# Antibody Fv variants against bacterial thioredoxin

The target was bacterial thioredoxin: MATQTLTQQNFDETVTGNDVVLVDFWADWCGPCKQFAPTFEKSSENHPDVVFGKVDTEAEQGLAAAANIRSIPTLMAFREGVLVFAQPGALPQSALEDLVGQVKALDMDEVRKQIAEQQAASE

The starting antibody Fv was: VH: EVQLVQSGAEVKKPGSSVKVSCKASGGNFAKLAISWVRQAPGQGLEWMGGIEPIFEVVNYAQKFQGRVTITADESTSTAYMELSSLRSEDTAVYYCARGDPTMLTQPWLVASWGQGTLVTVSS VL: NFMLTQPHSVSESPGKTVTISCTRSSGSILLSFVYWYQQRPGSAPTTVIYRSILRPSGVPDRFSGSIDSSSNSASLTISGLKTEDEADYYCQSADIFQSIGVFGGGTKLTVL

Modelled complex:
Amino acid sequence: MATQTLTQQNFDETVTGNDVVLVDFWADWCGPCKQFAPTFEKSSENHPDVVFGKVDTEAEQGLAAAANIRSIPTLMAFREGVLVFAQPGALPQSALEDLVGQVKALDMDEVRKQIAEQQAASE
Amino acid sequence: EVQLVQSGAEVKKPGSSVKVSCKASGGNFAKLAISWVRQAPGQGLEWMGGIEPIFEVVNYAQKFQGRVTITADESTSTAYMELSSLRSEDTAVYYCARGDPTMLTQPWLVASWGQGTLVTVSS
Amino acid sequence: NFMLTQPHSVSESPGKTVTISCTRSSGSILLSFVYWYQQRPGSAPTTVIYRSILRPSGVPDRFSGSIDSSSNSASLTISGLKTEDEADYYCQSADIFQSIGVFGGGTKLTVL
Repeated sequence: MATQTLTQQNFDETVTGNDVVLVDFWADWCGPCKQFAPTFEKSSENHPDVVFGKVDTEAEQGLAAAANIRSIPTLMAFREGVLVFAQPGALPQSALEDLVGQVKALDMDEVRKQIAEQQAASE
Repeated sequence: EVQLVQSGAEVKKPGSSVKVSCKASGGNFAKLAISWVRQAPGQGLEWMGGIEPIFEVVNYAQKFQGRVTITADESTSTAYMELSSLRSEDTAVYYCARGDPTMLTQPWLVASWGQGTLVTVSS
Repeated sequence: NFMLTQPHSVSESPGKTVTISCTRSSGSILLSFVYWYQQRPGSAPTTVIYRSILRPSGVPDRFSGSIDSSSNSASLTISGLKTEDEADYYCQSADIFQSIGVFGGGTKLTVL
């Protein structure tokens, strides 16, 4: 599966409508982003059940601000619409494959329980 | 239960380097998150950086970027922190710390602490 | 990035209750859990509150944690103060987007 371009218009729908979504935030002027792109593309071909989305931060400045992007590349992972991983910088191929496996293995009942605990603490 | 045991105290001259070890026992080392936290005499705790071996991720606090190197050796279940170009201000106790293993998005929040390693930098 | 601000010191008499605040300077306190650490002189820190409100095994139930989203802060409350509670207390949160840890400046608790 090739990577998909994500924009302000399709980001929310993509993240909430798919079980696992990985997002590569990048820009054309970013050398390390260009070095990471082939790794991200290769993993997308290994996992047709996972959405590998790319956000051009120059074209999507509002989306990048909403995601609190401070440096690029930045890699995020969503499981069932929940942000479960965020890391500035690129990952080598083996680590990216491990990340996909860990995201798929998450106990989302436990994750949602922890989020509820975090919110309940304010009451 | 994961236990963290650090290497012994060191006395160093300005301009040299120090490498502190943190051996983890119990648990799956590859999936641990290990932070390094220092405390100068009479001062508070300072997060220096952390490593997640399974993702091949290392993150550093901006203050230490360029002087600190954090590594892990999975075969010995040992994390290392190396601080270069030592100054008298680097005299501190250096702690390794294990993150909460259920916290994929928040690996640096400390579940348990190593015993600390005093590093003294004097001429 | 954000800072966590704690009072430099607090004091209270044995048997009374003290509350130590931890205020986040930017972004919501709800974005990350808050952990609390106790450090007695000459010792490594120990975790006394995790996931903002929970106590590890062995920590007395007179220690409690809370969040106040309206003031963007966390609090550690110690009731029934004992002289053994005299220590430094640190809060910690995380910047989940930059993947870094952030400690508060620490609070010295004196039990008079």

All structures and outcomes here are computational predictions, and none has been checked by experiment.

## The CDR loops around target D98 and N68

The first candidate combined heavy-chain A30R with light-chain F97I (numbering is sequential along each chain). Predicted binding improved greatly. Heavy-chain A30, in CDR-H1, had made no steady contact, whereas the long, positively charged arginine formed a salt bridge with D98 on a target helix. In CDR-L3, isoleucine kept the phenylalanine's packing against target N68 and M76 but lost A67. The salt bridge seemed the likelier source of the gain, though neither change was tested alone. Both were carried forward in the current lead.

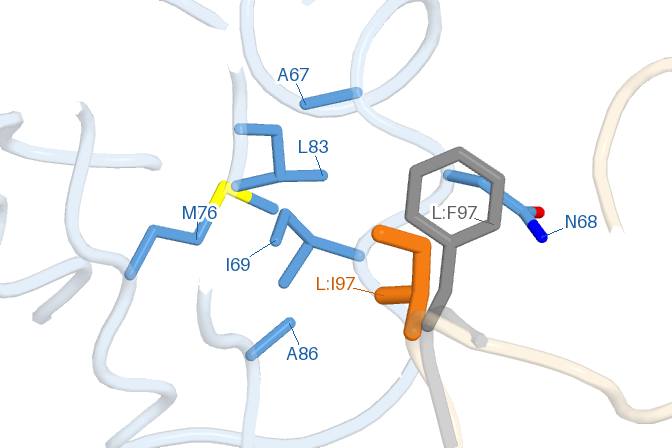
Light-chain F97I near target A67, N68 and M76, with the old side chain gray, the new one orange and target residues blue. Only one of the repeated predictions is pictured each time, with dashes for its possible hydrogen bonds; the text counts only contacts that most of the models share.

Next came light-chain I29T and I97H. The predicted verdict was a much poorer binder. Light-chain I29 had only grazed target Q118, while I97 had rested against target N68 and M76. Both changes put polar groups in place of hydrocarbon, but the complex could not be modelled reliably, so the cause remained unclear.

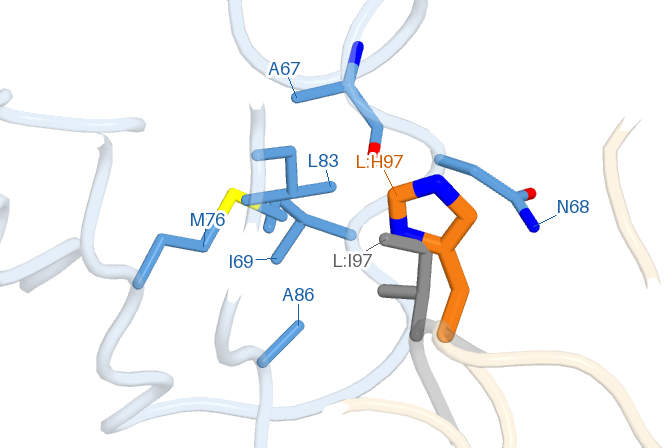
Light-chain I97H beside target A67, N68, I69 and M76.

Heavy-chain I54L was paired with light-chain S99E. Against the current lead, this candidate was computed to be far worse. Heavy-chain I54 had packed against target D98 and Q102, and light-chain S99 had hydrogen-bonded to target Q87. No dependable binding orientation emerged. Leucine's different branching or glutamate's added length and charge could each have spoiled the fit.

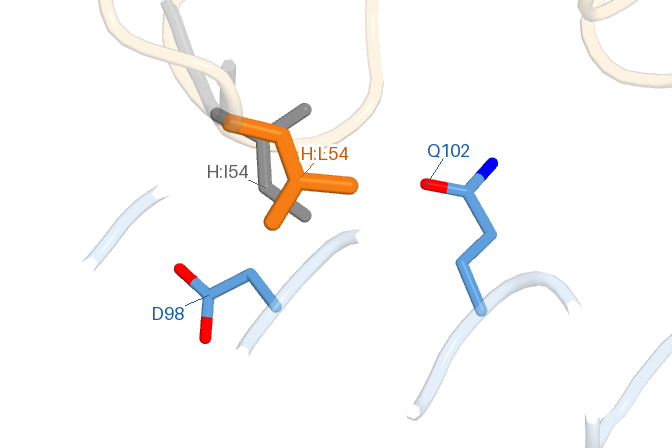
Heavy-chain I54L with target D98 and Q102.

## CDR-H3 and CDR-H2 along the target strands and adjacent helix

With heavy-chain T102L in place, the antibody was expected to bind more tightly. Threonine had only brushed target Q114, but leucine lay against E110, V111 and Q114 on that helix. Its neighbours engaged too: heavy-chain M103 gained packing against target V84 and V111, and heavy-chain L104 formed a backbone-to-backbone hydrogen bond with target V84. The larger nonpolar side chain apparently helped seat CDR-H3 between helix and strand. This candidate became the current lead.

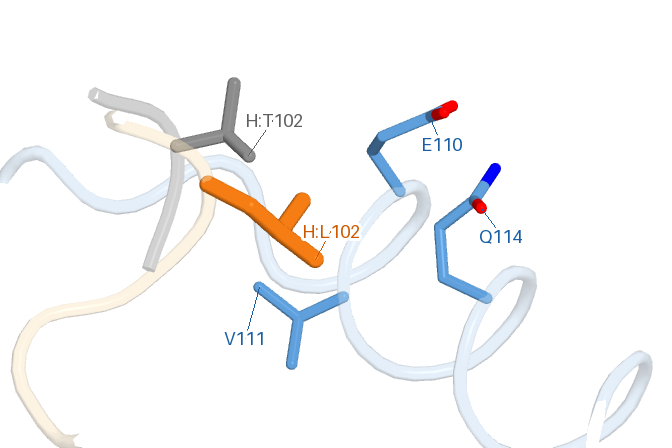
Heavy-chain T102L beside target E110, V111 and Q114.

After heavy-chain V57A and T105I, predicted binding was about unchanged. Alanine kept little of valine's contact with target Q87, and light-chain S99 lost its hydrogen bond to that residue. Isoleucine preserved threonine's packing on target L83, V84 and F85 and its backbone bond to V84, while also reaching A86. Heavy-chain L104 picked up target V103. Gains and losses may have cancelled, and neither change was kept.

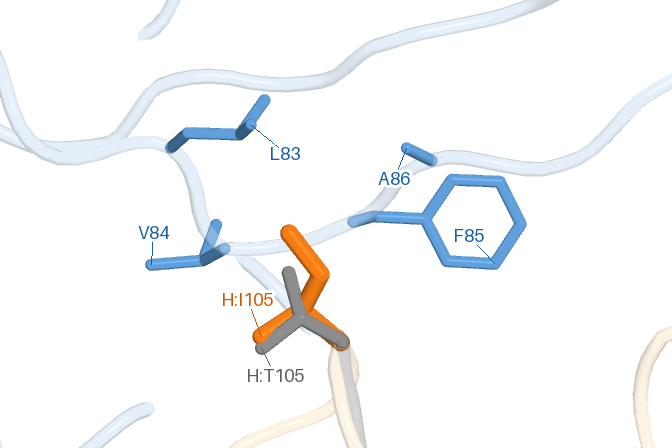
Heavy-chain T105I along target L83, V84, F85 and A86.

Heavy-chain V57A was then tried alone, and the modelled verdict was a weaker binder. Alanine again scarcely reached target Q87, and light-chain F33 lost contact with target I115. This suggested that valine's bulk was useful and that heavy-chain T105I had offset its removal in the previous candidate. A neutral pair can hide two opposing effects.

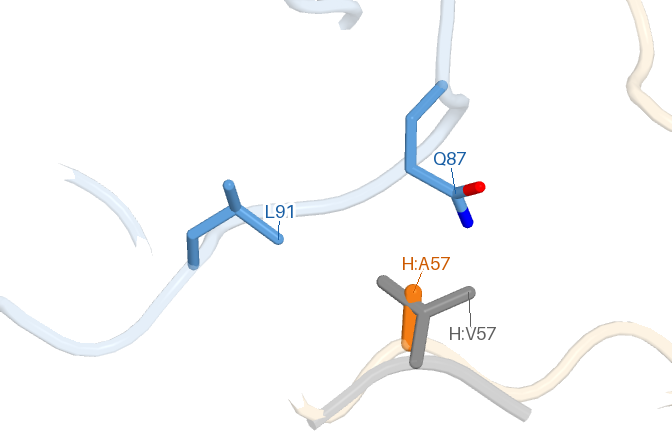
Heavy-chain V57A near target Q87 and L91.

## Around target Q87 and the light-chain contacts

Heavy-chain E52N with light-chain D95W was predicted to be far worse than the current lead. The original residues had made only marginal contacts, heavy-chain E52 with target Q87 and light-chain D95 with target N68 and R70. The variant could not be placed confidently on the target. A bulky tryptophan might have disturbed CDR-L3, but those faint contacts did not explain the loss.

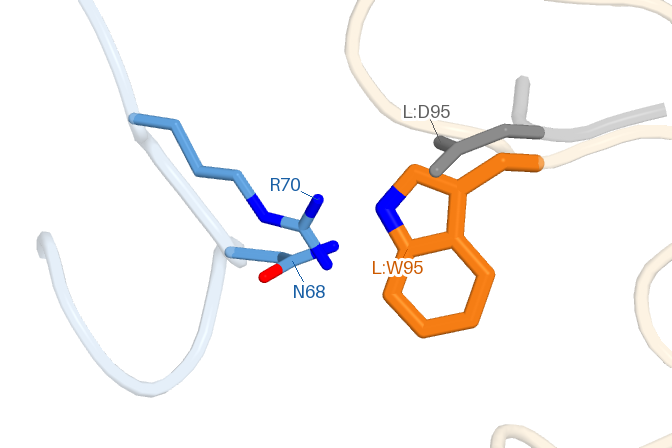
Light-chain D95W, overlaid on the earlier design's pose, near target N68 and R70.

Once heavy-chain N59D and light-chain F33Y were introduced, the antibody was expected to bind much more loosely. Aspartate retained asparagine's hydrogen bond to target Q87. Light-chain F33 had packed against target Q114, I115 and Q118; tyrosine added a hydrogen bond to the Q114 backbone but lost I115. Light-chain I67 gained packing and a backbone bond with target A121, while heavy-chain L102 lost target V111 and heavy-chain M103 lost target V84 and V111. The new contacts apparently could not make up for the lost CDR-H3 packing.

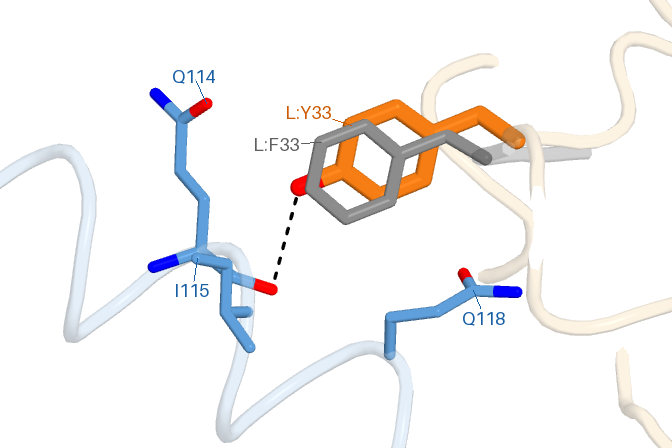
Light-chain F33Y with target Q114, I115 and Q118.

With light-chain L30N and D95W, predicted binding fell sharply. Light-chain L30 had held target Q118 through packing and a backbone hydrogen bond, while light-chain D95 had skimmed target N68 and R70. No trustworthy model of the new contacts resulted. D95W had now appeared in two poor candidates, which made it suspect without clearing either partner change.

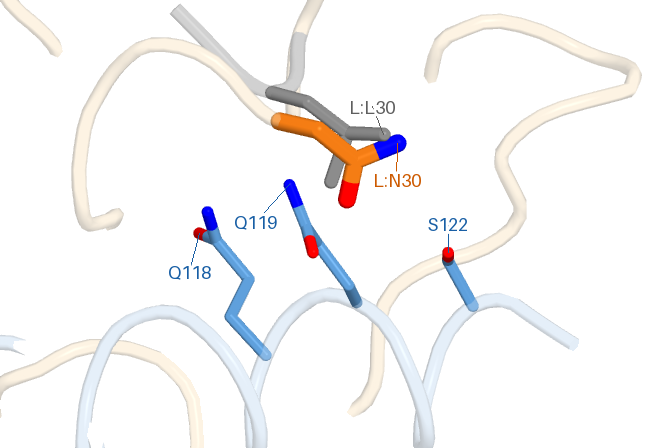
Light-chain L30N, superimposed on the earlier design's pose, beside target Q118, Q119 and S122.

For heavy-chain E52I plus V57I, the computed verdict was an equivalent binder. Heavy-chain position 52 still hardly met target Q87, whereas the isoleucine at 57 extended valine's packing from target Q87 to F85 and L91. Elsewhere, heavy-chain E56 lost its hydrogen bond to target S94, and heavy-chain L104 lost target Q102. Broader local packing brought no evident net benefit, so the current lead stayed.

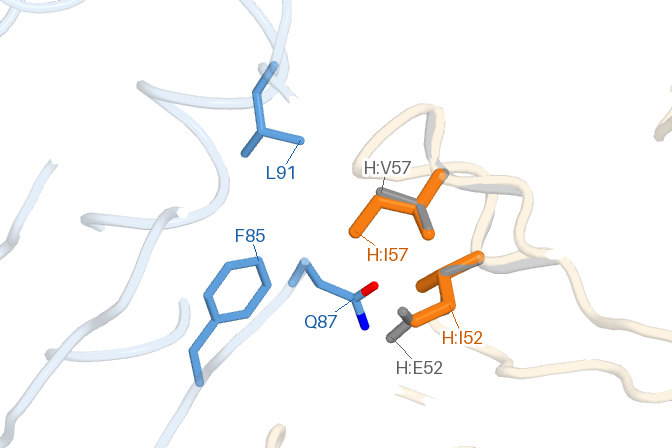
Heavy-chain V57I and E52I near target F85, Q87 and L91.

## CDR-H3 at target V84

Heavy-chain L102M with T105A came out far worse than the current lead in the prediction. Methionine, although hydrophobic, gave up leucine's packing on target E110 and V111 and only grazed Q114. Alanine kept the backbone bond and packing with target V84 but lost L83 and F85. Heavy-chain M103 lost its packing on target V84, and heavy-chain L104 its backbone bond there. Light-chain F33 also left target I115, though light-chain S32 gained a backbone hydrogen bond to target Q118. CDR-H3 seemed to have loosened from both helix and strand.

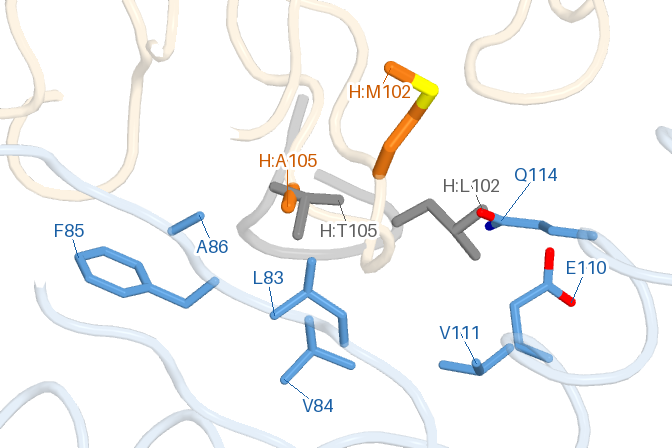
Heavy-chain T105A and L102M with target L83 to A86, E110, V111 and Q114.

Carrying heavy-chain T105Y and light-chain S52Y, the antibody was expected to bind far more weakly. The heavy-chain tyrosine packed only on target V84, without threonine's backbone bond, and heavy-chain L102 and M103 both shed contacts. The light-chain tyrosine kept serine's hydrogen bond and packing with target Q118 and added A121, while light-chain L30 and I67 gained packing nearby. The losses clustered in CDR-H3, suggesting that an aromatic ring fitted poorly against the strand.

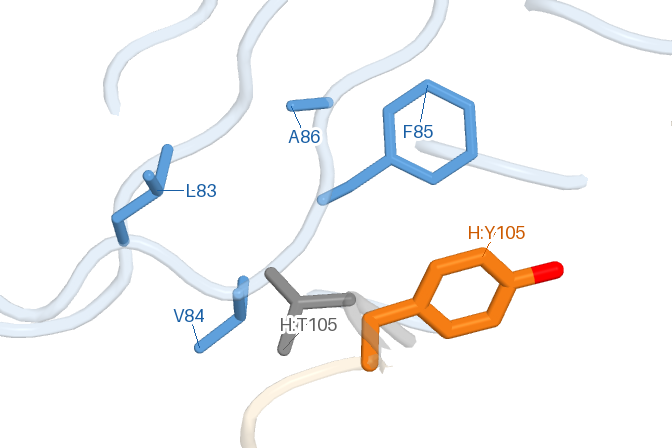
Heavy-chain T105Y beside target L83, V84, F85 and A86.

Following heavy-chain T105P and light-chain L31Q, modelled binding was greatly reduced. Proline still lay against target L83, V84 and F85, but the backbone bond to V84 disappeared, consistent with proline having no amide hydrogen to donate. Heavy-chain L102 lost its packing on the target helix, although light-chain I67 gained contacts with target A121. Light-chain position 31 made no steady contact before or after, so proline was the more plausible, though unproven, cause.

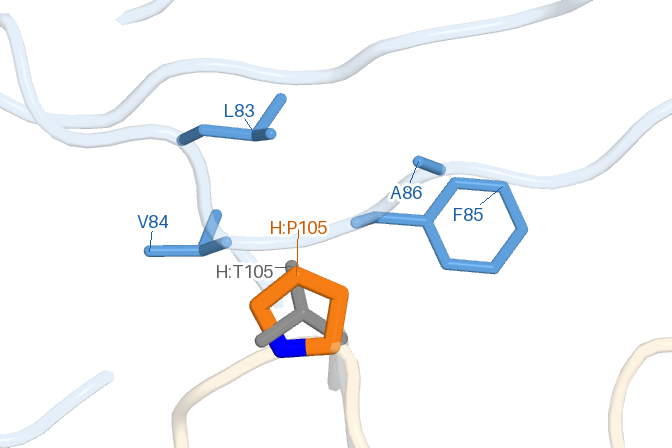
Heavy-chain T105P along target L83 to A86.

## CDR-H2 and CDR-L2

Heavy-chain F55V and E56D were tried together, and the predicted verdict was a severely impaired binder. Heavy-chain F55 had nestled against target F85, L99 and Q102, while heavy-chain E56 had touched target P92 and hydrogen-bonded to target S94. Both replacements were shorter and might have failed to reach these partners, but the modelled complex was too uncertain to tell.

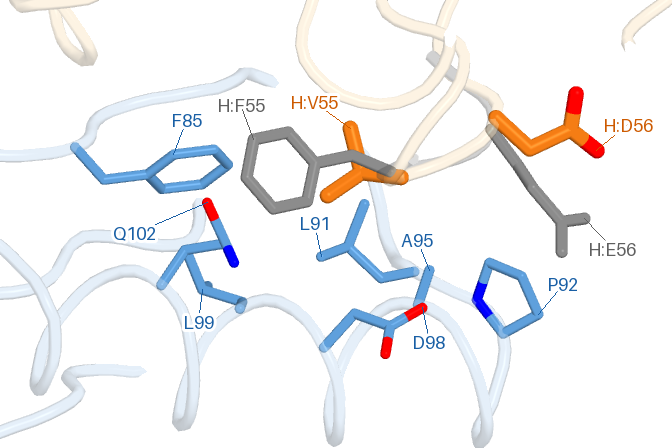
Heavy-chain F55V and E56D, laid onto the earlier design's pose, near target F85, P92, L99 and Q102.

Heavy-chain E52Q with light-chain L54N was computed to be better than the current lead. Glutamine hydrogen-bonded to target Q87, which glutamate had barely reached. Asparagine replaced leucine's glancing contacts with target Q114 and E117 with a hydrogen bond to Q114. Heavy-chain E56 lost its bond to target S94. Neutral amides can both donate and accept hydrogen bonds, which probably suited the two target glutamines. Their separate contributions were unknown, and both changes entered the current lead.

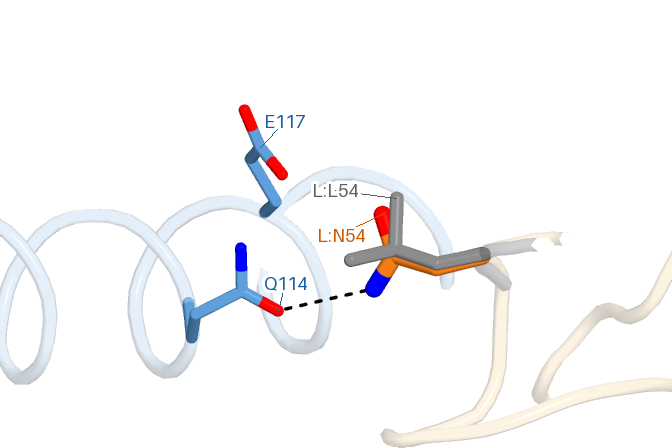
Light-chain L54N beside target Q114 and E117.

## CDR-L1 and CDR-H3

With light-chain V34L, the antibody was expected to bind about as before. Valine and leucine alike made only fleeting contact with target Q118, so the extra carbon seemed to offer the interface nothing. The change was not kept.

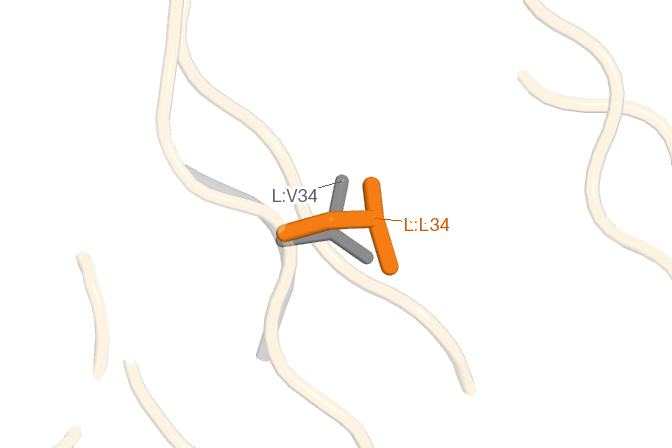
Light-chain V34L, with no target residue close enough to draw.

After heavy-chain L104R, predicted binding was reduced. Leucine had packed against target F85 and Q102 and shared a backbone bond with V84, whereas arginine found no steady contact. Heavy-chain M103 lost target V84, and heavy-chain Q52 and light-chain S99 lost their bonds to target Q87, although heavy-chain E56 regained target S94. A long, charged side chain probably suited this largely nonpolar spot poorly, and leucine was retained.

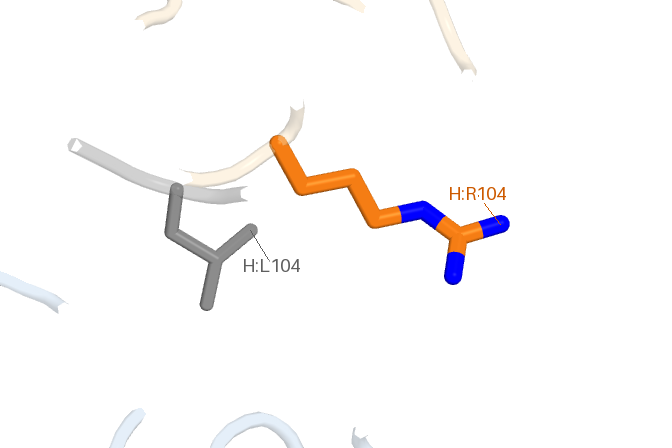
Heavy-chain L104R, with the old binder laid onto the new pose and no target residue near enough to draw.

## The whole interface

The best design overall carried heavy-chain A30R, E52Q and T102L with light-chain L54N and F97I. It was predicted to bind far better than the start, with a confidently modelled interface.

Its sequence was: VH: EVQLVQSGAEVKKPGSSVKVSCKASGGNFRKLAISWVRQAPGQGLEWMGGIQPIFEVVNYAQKFQGRVTITADESTSTAYMELSSLRSEDTAVYYCARGDPLMLTQPWLVASWGQGTLVTVSS VL: NFMLTQPHSVSESPGKTVTISCTRSSGSILLSFVYWYQQRPGSAPTTVIYRSINRPSGVPDRFSGSIDSSSNSASLTISGLKTEDEADYYCQSADIIQSIGVFGGGTKLTVL

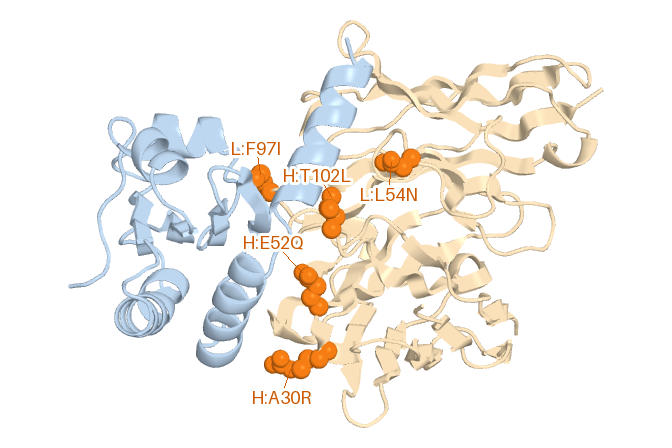
The final complex, with the target pale blue, the binder pale orange and side chains that differ from the start as orange spheres.

The predictions favored a largely nonpolar CDR-H3 between the target's V84 strand and V111 helix. That meant leucine at heavy-chain 102, supported by M103 and L104, and a β-branched residue at 105 (threonine, or possibly isoleucine), with the backbone bonds to target V84 intact. In CDR-H2, they favored keeping heavy-chain I54 and aromatic F55 against the target's Q102 helix, with at least valine's bulk at heavy-chain 57. Light-chain F33 and I97 supplied further hydrophobic packing.

Around that core, the preferred design had matched polar partners: heavy-chain R30 for target D98, heavy-chain Q52 and light-chain S99 for target Q87, and light-chain N54 for target Q114.

The clearest things to avoid were alanine at heavy-chain 57 and arginine at heavy-chain 104. Paired changes also cast doubt on alanine, tyrosine or proline at heavy-chain 105 and tryptophan at light-chain 95. Candidates that gained light-chain contacts while losing CDR-H3 packing were consistently predicted to bind much less well.